Biochemist: A phenylalanine stands out on a helix of our target, thiol peroxidase, with loop leucines nearby.

The target sequence is: MIIENKQERTGVVTFKGKPVTLAGRELTVGDAAPDVALVAANLSDVLPLASSEGTARLFVIVPSVDTSVCSMESKKFSEALKAFPADAPVTTFVVSVDLPFAQKRWCGAEGVDNLRLLSDYRGLPWGNAWGLTIKEMSLLARAVYVVDKSGRVTYREIVGEVAQEPDYAAAIAALKAASV

The starting minibinder is: DNEMKKFIRMLLREARIEKKEFKEFIKEQKKKRKNSKSKEEIKEAKFNIKQGKKLLEEIKINIARSKRLLAQ

Co-folded model of the target and the binder:
Amino acid sequence: MIIENKQERTGVVTFKGKPVTLAGRELTVGDAAPDVALVAANLSDVLPLASSEGTARLFVIVPSVDTSVCSMESKKFSEALKAFPADAPVTTFVVSVDLPFAQKRWCGAEGVDNLRLLSDYRGLPWGNAWGLTIKEMSLLARAVYVVDKSGRVTYREIVGEVAQEPDYAAAIAALKAASV
Amino acid sequence: DNEMKKFIRMLLREARIEKKEFKEFIKEQKKKRKNSKSKEEIKEAKFNIKQGKKLLEEIKINIARSKRLLAQ
């Protein structure tokens, strides 16, 4: 049997109090972030890092955009990002398993136009590469990552309870630090 | 468990809506491919049909998976 990079973690995340399993290799601060294709609104494949060279990146990872917690989270990040100068070298992605049409409807309804929505619907290759797939639900965990201009992770938060919000202030501070 | 199933039922409902929307999207793109005089519109329509069919198959797979999870 070949030892693969298959990794499962328990005890990290709950869904409304119920323990769930994270699948995929753990990605920690200092690691090079894998650049795995996601699906954009125009149905094209996008490599998040290659498409955002020269910028620090904020990754906002949500189980689904069509929930009240995801809506609140996205609005708070969208508002917090307005404090950055228009030419700041930052890019913000929202990643979920929702199909691009669902993401686009949500984006228009919530008025969040400074977030780039990307879909992992084609079997969660991105979630698996980042160790953020919830095995039991085939969804992404709620998490926030910052990846600097060189492509390395400089901040992460995996939200311990999927229904809870991340630390917005810490995420924004990390993005600012990575953008200089 | 019951909260996970409630959430999966919501996603299943959304997937069924998206299945219909993608079928109609593909139909519209096939008409555009046939009727357009623009080489760029025809190229885009061909791409959208190909990508739309791939996504439609993934929607069907996810619907089946959600049904299995709800039956457990």

How do they meet?

Structural biologist: That is target F101, which together with L43 meets binder F22 and F25. The binder's first helix also reaches target F15, M137 and R105, while its second runs past target L43, L99, Y121 and R122. All structures and outcomes here are computed, with no experiment behind them.

Biochemist: Is the first trial, E58D, predicted to improve on the start?

Structural biologist: No, roughly equal. Binder E58, in the second helix, rests against target Y121 and R122. The shorter aspartate hydrogen-bonds to Y121 and forms a salt bridge with R122, yet these bring no clear gain. The start remains the working design.

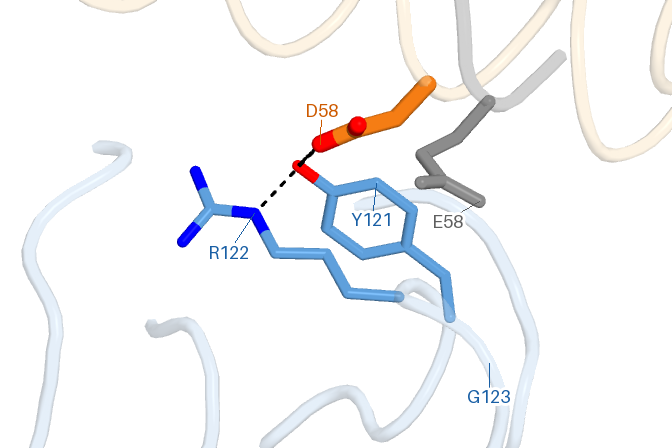
Binder E58D beside target Y121 and R122, with the old side chain gray, the new one orange and target residues blue. These views use one predicted model apiece and draw its polar contacts as dashes; the text counts only contacts that most of the models share.

Biochemist: Is M10R/F22Y a weaker or stronger partner for the target?

Structural biologist: Stronger, by prediction. In the first helix, M10 has no steady contact, whereas R10 hydrogen-bonds to the backbone of target D66. Tyrosine at 22 gives up target L43 but stays against F101 and hydrogen-bonds to its backbone. Either new bond could help, and both changes enter the working design.

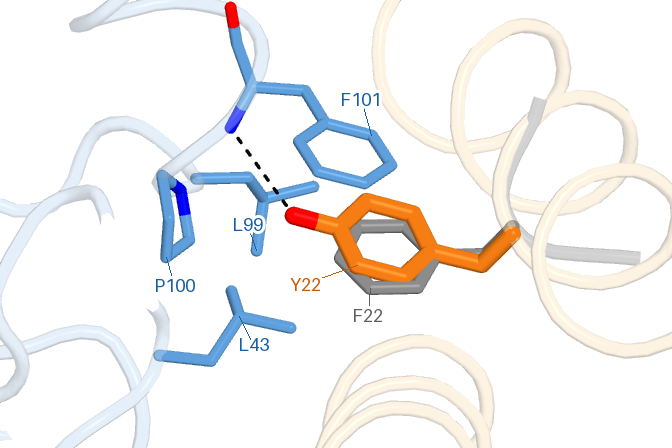
Binder F22Y with target L43, L99 and F101.

Biochemist: Does L55N make it a weaker binder?

Structural biologist: Yes, far weaker in the prediction. Binder L55, in the second helix, lies against target L43, and with asparagine no reliable bound arrangement emerges. A polar amide probably suits that greasy contact poorly.

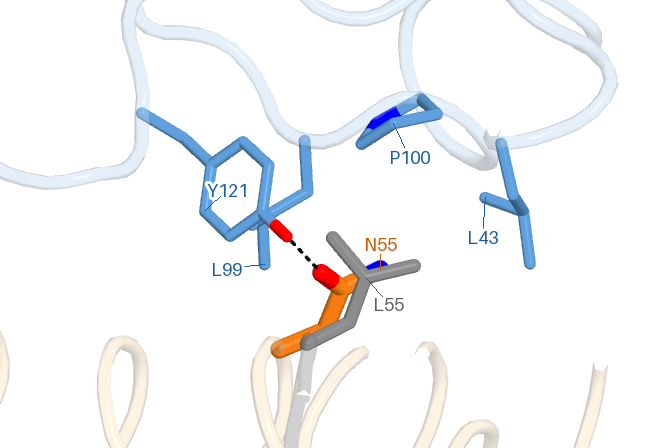
Binder L55N with target L43, L99 and Y121.

Biochemist: Any binding penalty from Q51R/E58R?

Structural biologist: Yes, a large predicted penalty. Binder Q51 hydrogen-bonds to the backbone of target L43, and binder E58 lies against target Y121 and R122. The variant cannot be placed with confidence. Extra positive charge near target R122 may be responsible, though I can't separate the changes.

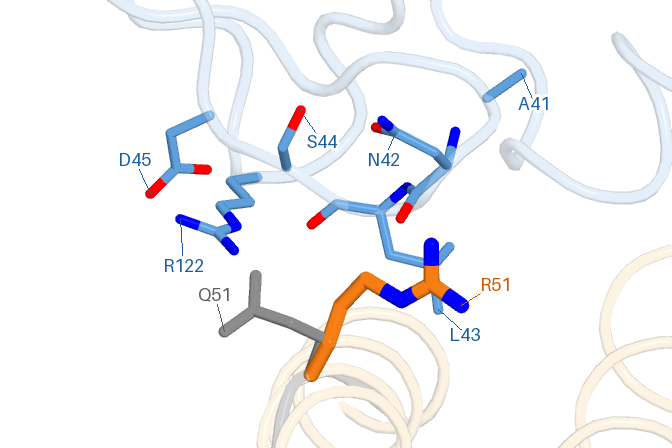
Binder Q51R, laid onto the earlier design's pose, near target L43, S44 and R122.

Biochemist: Is Y22F/F47N expected to improve on the working design?

Structural biologist: No, a long step backward, with no dependable binding mode. Binder Y22 loses the hydroxyl available to the backbone of target F101, and the second helix loses the F47 ring that covers target L43 and S44. Either loss could matter.

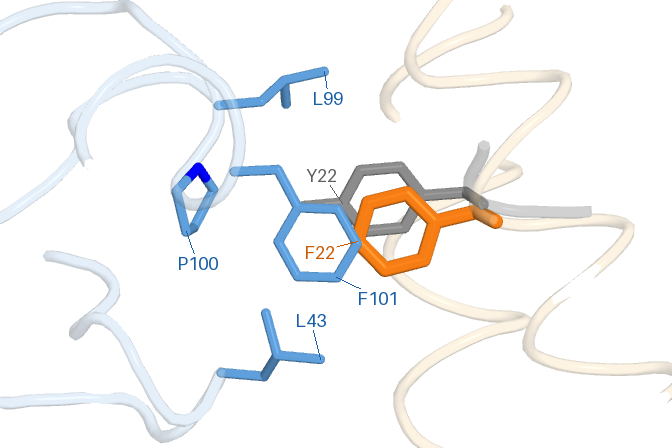
Binder Y22F with target L43, L99 and F101.

Biochemist: Is E18D/E58Q a weaker or stronger partner?

Structural biologist: Apparently neither, as modelled. In the first helix, E18 touches target L99, while D18 instead forms a salt bridge with target R105. Binder Q58 keeps the contacts with target Y121 and R122, and binder R65 gains a hydrogen bond to target S138. The contacts don't explain the tie, and the pair is set aside.

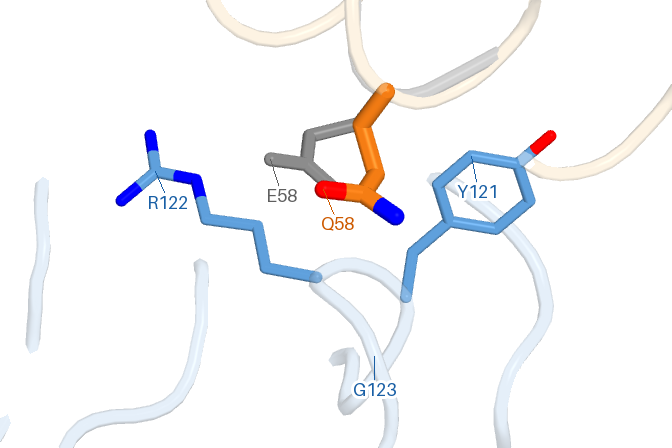
Binder E58Q beside target Y121 and R122.

Biochemist: Does L69I weaken binding?

Structural biologist: No, predicted binding is about the same. Near the end of the second helix, L69 only grazes target E136, M137 and S138, and isoleucine makes no lasting contact. Binder E18 picks up target A102. There seems little to lose at this edge, and leucine stays.

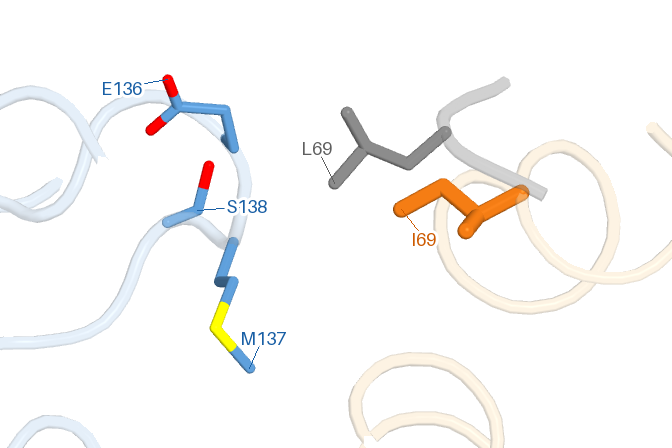
Binder L69I near target E136, M137 and S138.

Biochemist: Any penalty from Y22G/R65I?

Structural biologist: Yes, a computed penalty. Glycine at 22 loses the ring packing and hydrogen bond with target F101, and may also loosen the helix. Binder position 65 only skims target S138 with either residue, so I suspect the glycine, without proof. New contacts from binder E18 to target A102 and binder L55 to target F101 don't compensate.

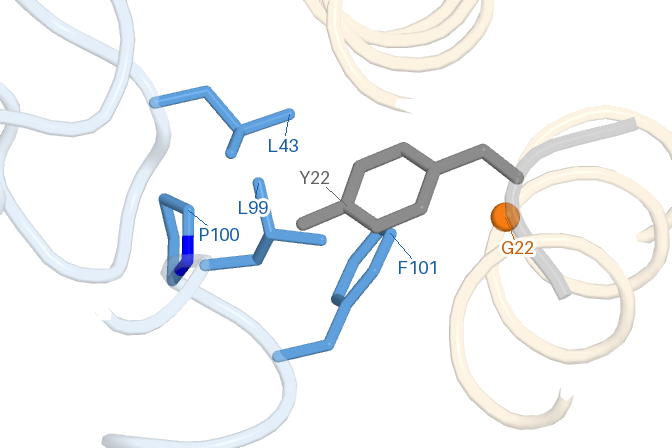
Binder Y22G with target L99, P100 and F101.

Biochemist: Would R10L/Y22R be a predicted improvement?

Structural biologist: No, a step backward, and its placement is uncertain. Leucine's side chain cannot replace the hydrogen bond from binder R10 to target D66, and arginine lacks the aromatic ring that binder Y22 sets against target F101. Both are plausible costs.

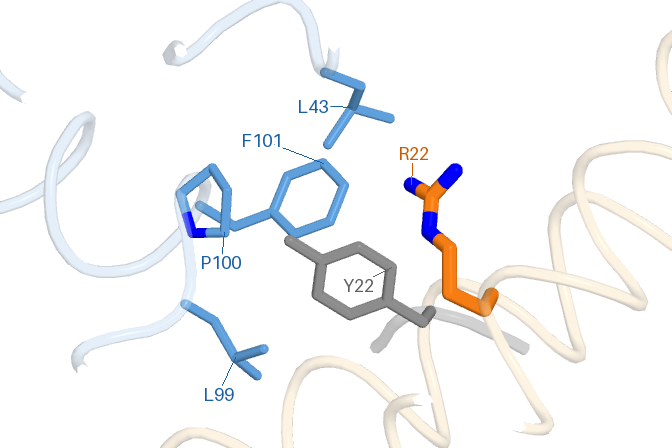
Binder Y22R with target L43, L99 and F101.

Biochemist: Does N2R give a weaker or stronger partner?

Structural biologist: Neither, the prediction suggests. At the start of the first helix, neither asparagine nor arginine holds a contact with the target, so the added charge presumably has nothing to act on. The change isn't kept.

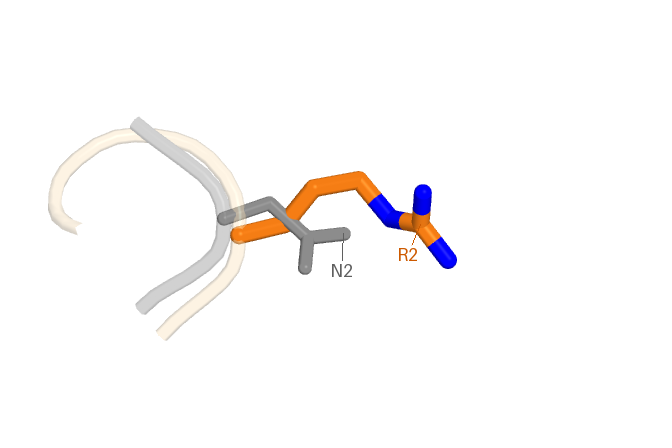
Binder N2R, with no target residue close enough to draw.

Biochemist: Does G52Y make the binder weaker?

Structural biologist: Yes, much weaker as computed. Binder G52, in the second helix, just brushes target L43, and the tyrosine variant finds no convincing fit. A light contact needn't mean spare room: a large ring may crowd that leucine or the binder's own side chains around it.

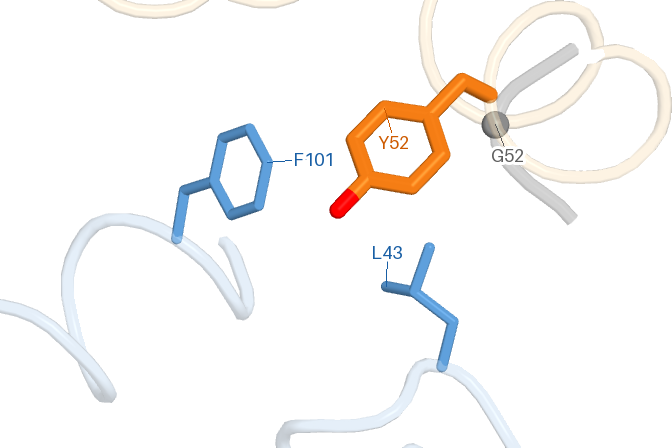
Binder G52Y near target L43 and F101.

Biochemist: Any binding penalty from I59A?

Structural biologist: None; it's a predicted bonus. Binder I59, in the second helix, presses on target L99, which alanine hardly reaches. Meanwhile binder E58 trades target R122 for L99, binder E14 gains a salt bridge with target R105, and binder E18 meets target A102. Less bulk may let the helices settle differently. The working design takes A59.

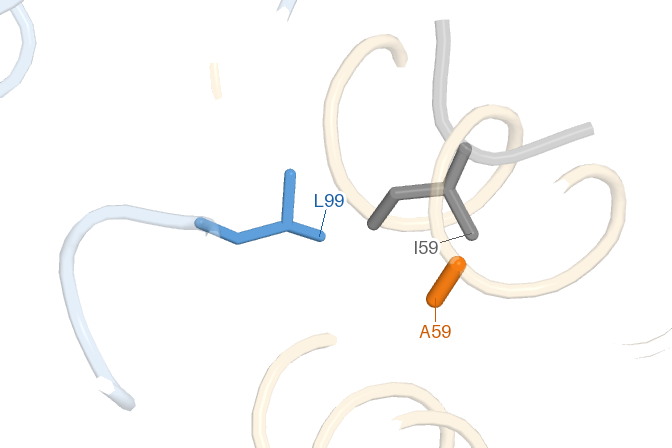
Binder I59A beside target L99.

Biochemist: Is E58L predicted to improve on that?

Structural biologist: No, a large step backward. Binder E58 now lies against target L99 and Y121, but leucine there leaves no trustworthy complex. Although those neighbors look inviting for a hydrophobe, the spot seems to prefer an acid or amide, perhaps because it is partly exposed to water.

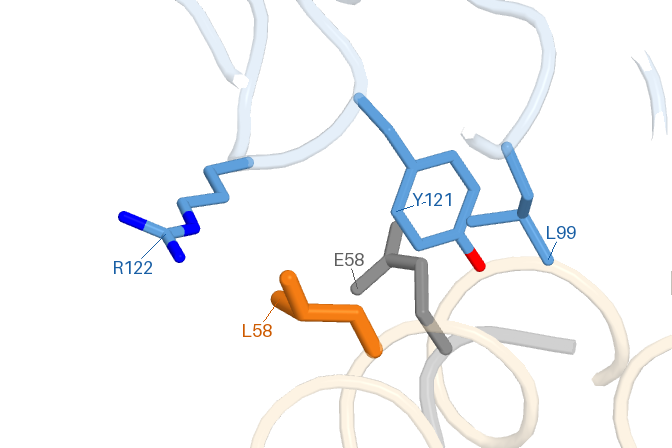
Binder E58L with target L99, Y121 and R122.

Biochemist: Is E18D alone a weaker or stronger partner?

Structural biologist: Far stronger, it appears from the prediction. Binder E18 touches target L99 and hydrogen-bonds to the backbone of target A102. Aspartate keeps L99 but exchanges A102 for a salt bridge with target R105, which binder I17 now also touches. The shorter acid may position that arginine better. The earlier tie included E58Q and lacked A59, so context seems to matter. D18 is carried forward.

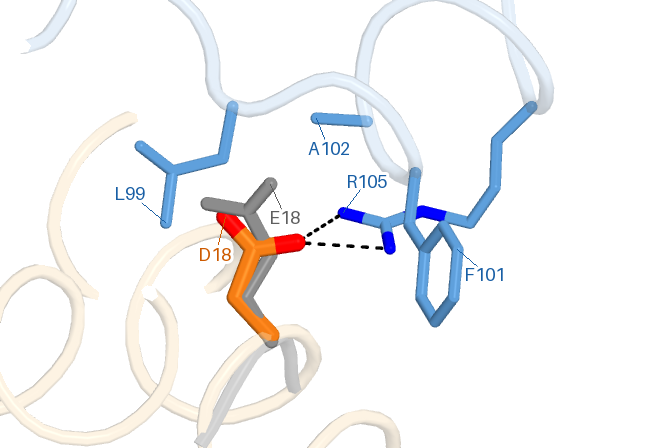
Binder E18D with target L99, A102 and R105.

Biochemist: Does Y22F/F25V weaken binding?

Structural biologist: Yes, predicted binding is far weaker, with no settled arrangement. Binder Y22 lies on target L99 and F101, and phenylalanine cannot make its hydrogen bond to the F101 backbone. One turn along, valine offers much less surface than binder F25 for target L43 and F101. Their shares of the loss are unknown.

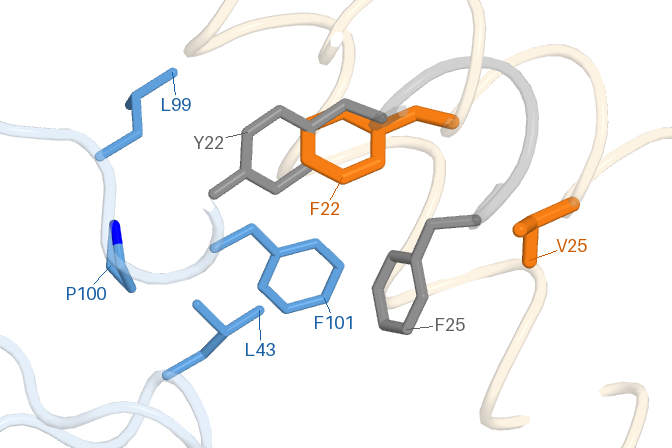
Binder Y22F/F25V with target L43, L99 and F101.

Biochemist: Any penalty from Y22R/N48S?

Structural biologist: Yes, a heavy one in the prediction, and the binder's position becomes unclear. Arginine replaces the ring against target L99 and F101, while binder N48, in the second helix, scarcely reaches target L43. Every variant that replaces Y22 has fared worse, but each carries a second change, so blaming that position is an inference.

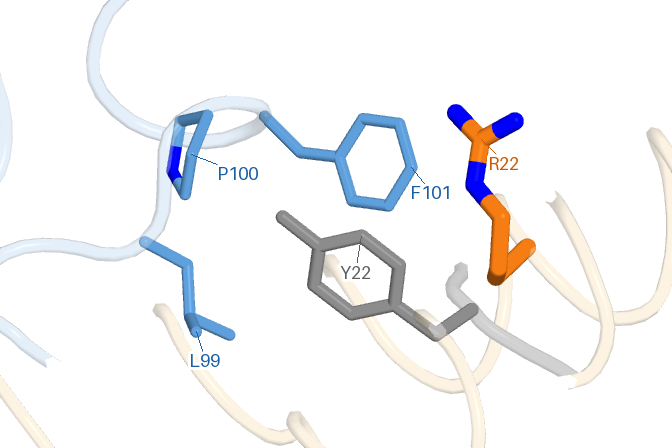
Binder Y22R beside target L99, P100 and F101.

Biochemist: Is K54E/E58Q predicted to improve on the working design?

Structural biologist: Yes, an improvement. Binder K54, in the second helix, has no stable contact here, and in the starting design it sits near the like charge of target R122. Glutamate forms a salt bridge with that arginine, and both touches and hydrogen-bonds to target Y121. Binder Q58 retains target L99 and Y121. Hydrogen bonds involving backbone also appear between binder E14 and target R105, and binder Q51 and target L43. The charge reversal is an attractive explanation, but it isn't isolated. Both changes are kept.

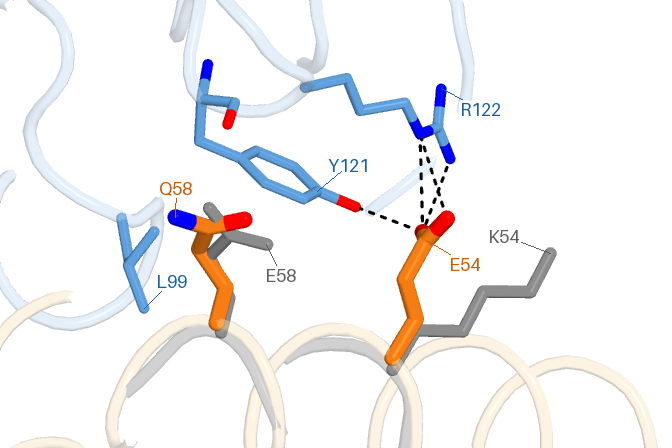
Binder K54E/E58Q with target L99, Y121 and R122.

Biochemist: Which design comes out best overall?

Structural biologist: The one carrying M10R/E18D/F22Y/K54E/E58Q/I59A, which has a confidently modelled interface and is predicted to bind far better than the start.

Its sequence is: DNEMKKFIRRLLREARIDKKEYKEFIKEQKKKRKNSKSKEEIKEAKFNIKQGKELLEQAKINIARSKRLLAQ

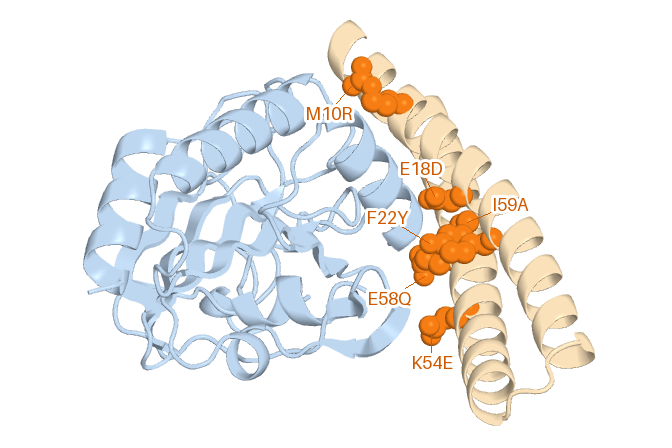
The whole final complex, with the target pale blue, the binder pale orange and side chains that differ from the start as orange spheres.

Biochemist: So what does this target want from a binder?

Structural biologist: The predictions favor hydrophobic cover for target L43, L99 and F101, supplied by binder Y22, F25, F47 and L55, with the tyrosine also bonding to the target backbone. Binder M4, F7 and L11 cover another patch at target F15, M137 and L139, though no trial varies them.

Around that core, they favor matched polar groups on the binder: a short acid at 18 for target R105 and, on the evidence of paired changes, an acid at 54 for target R122 and arginine at 10 near target D66. Binder Q51 supplies another bond to the target backbone, position 58 suits an acid or amide, and 59 does better with alanine than isoleucine.

They disfavor a bulky ring at binder position 52, a polar amide at 55 and leucine at 58. Paired changes also warn against arginines at 51 and 58, and against stripping the aromatic rings from 22, 25 or 47.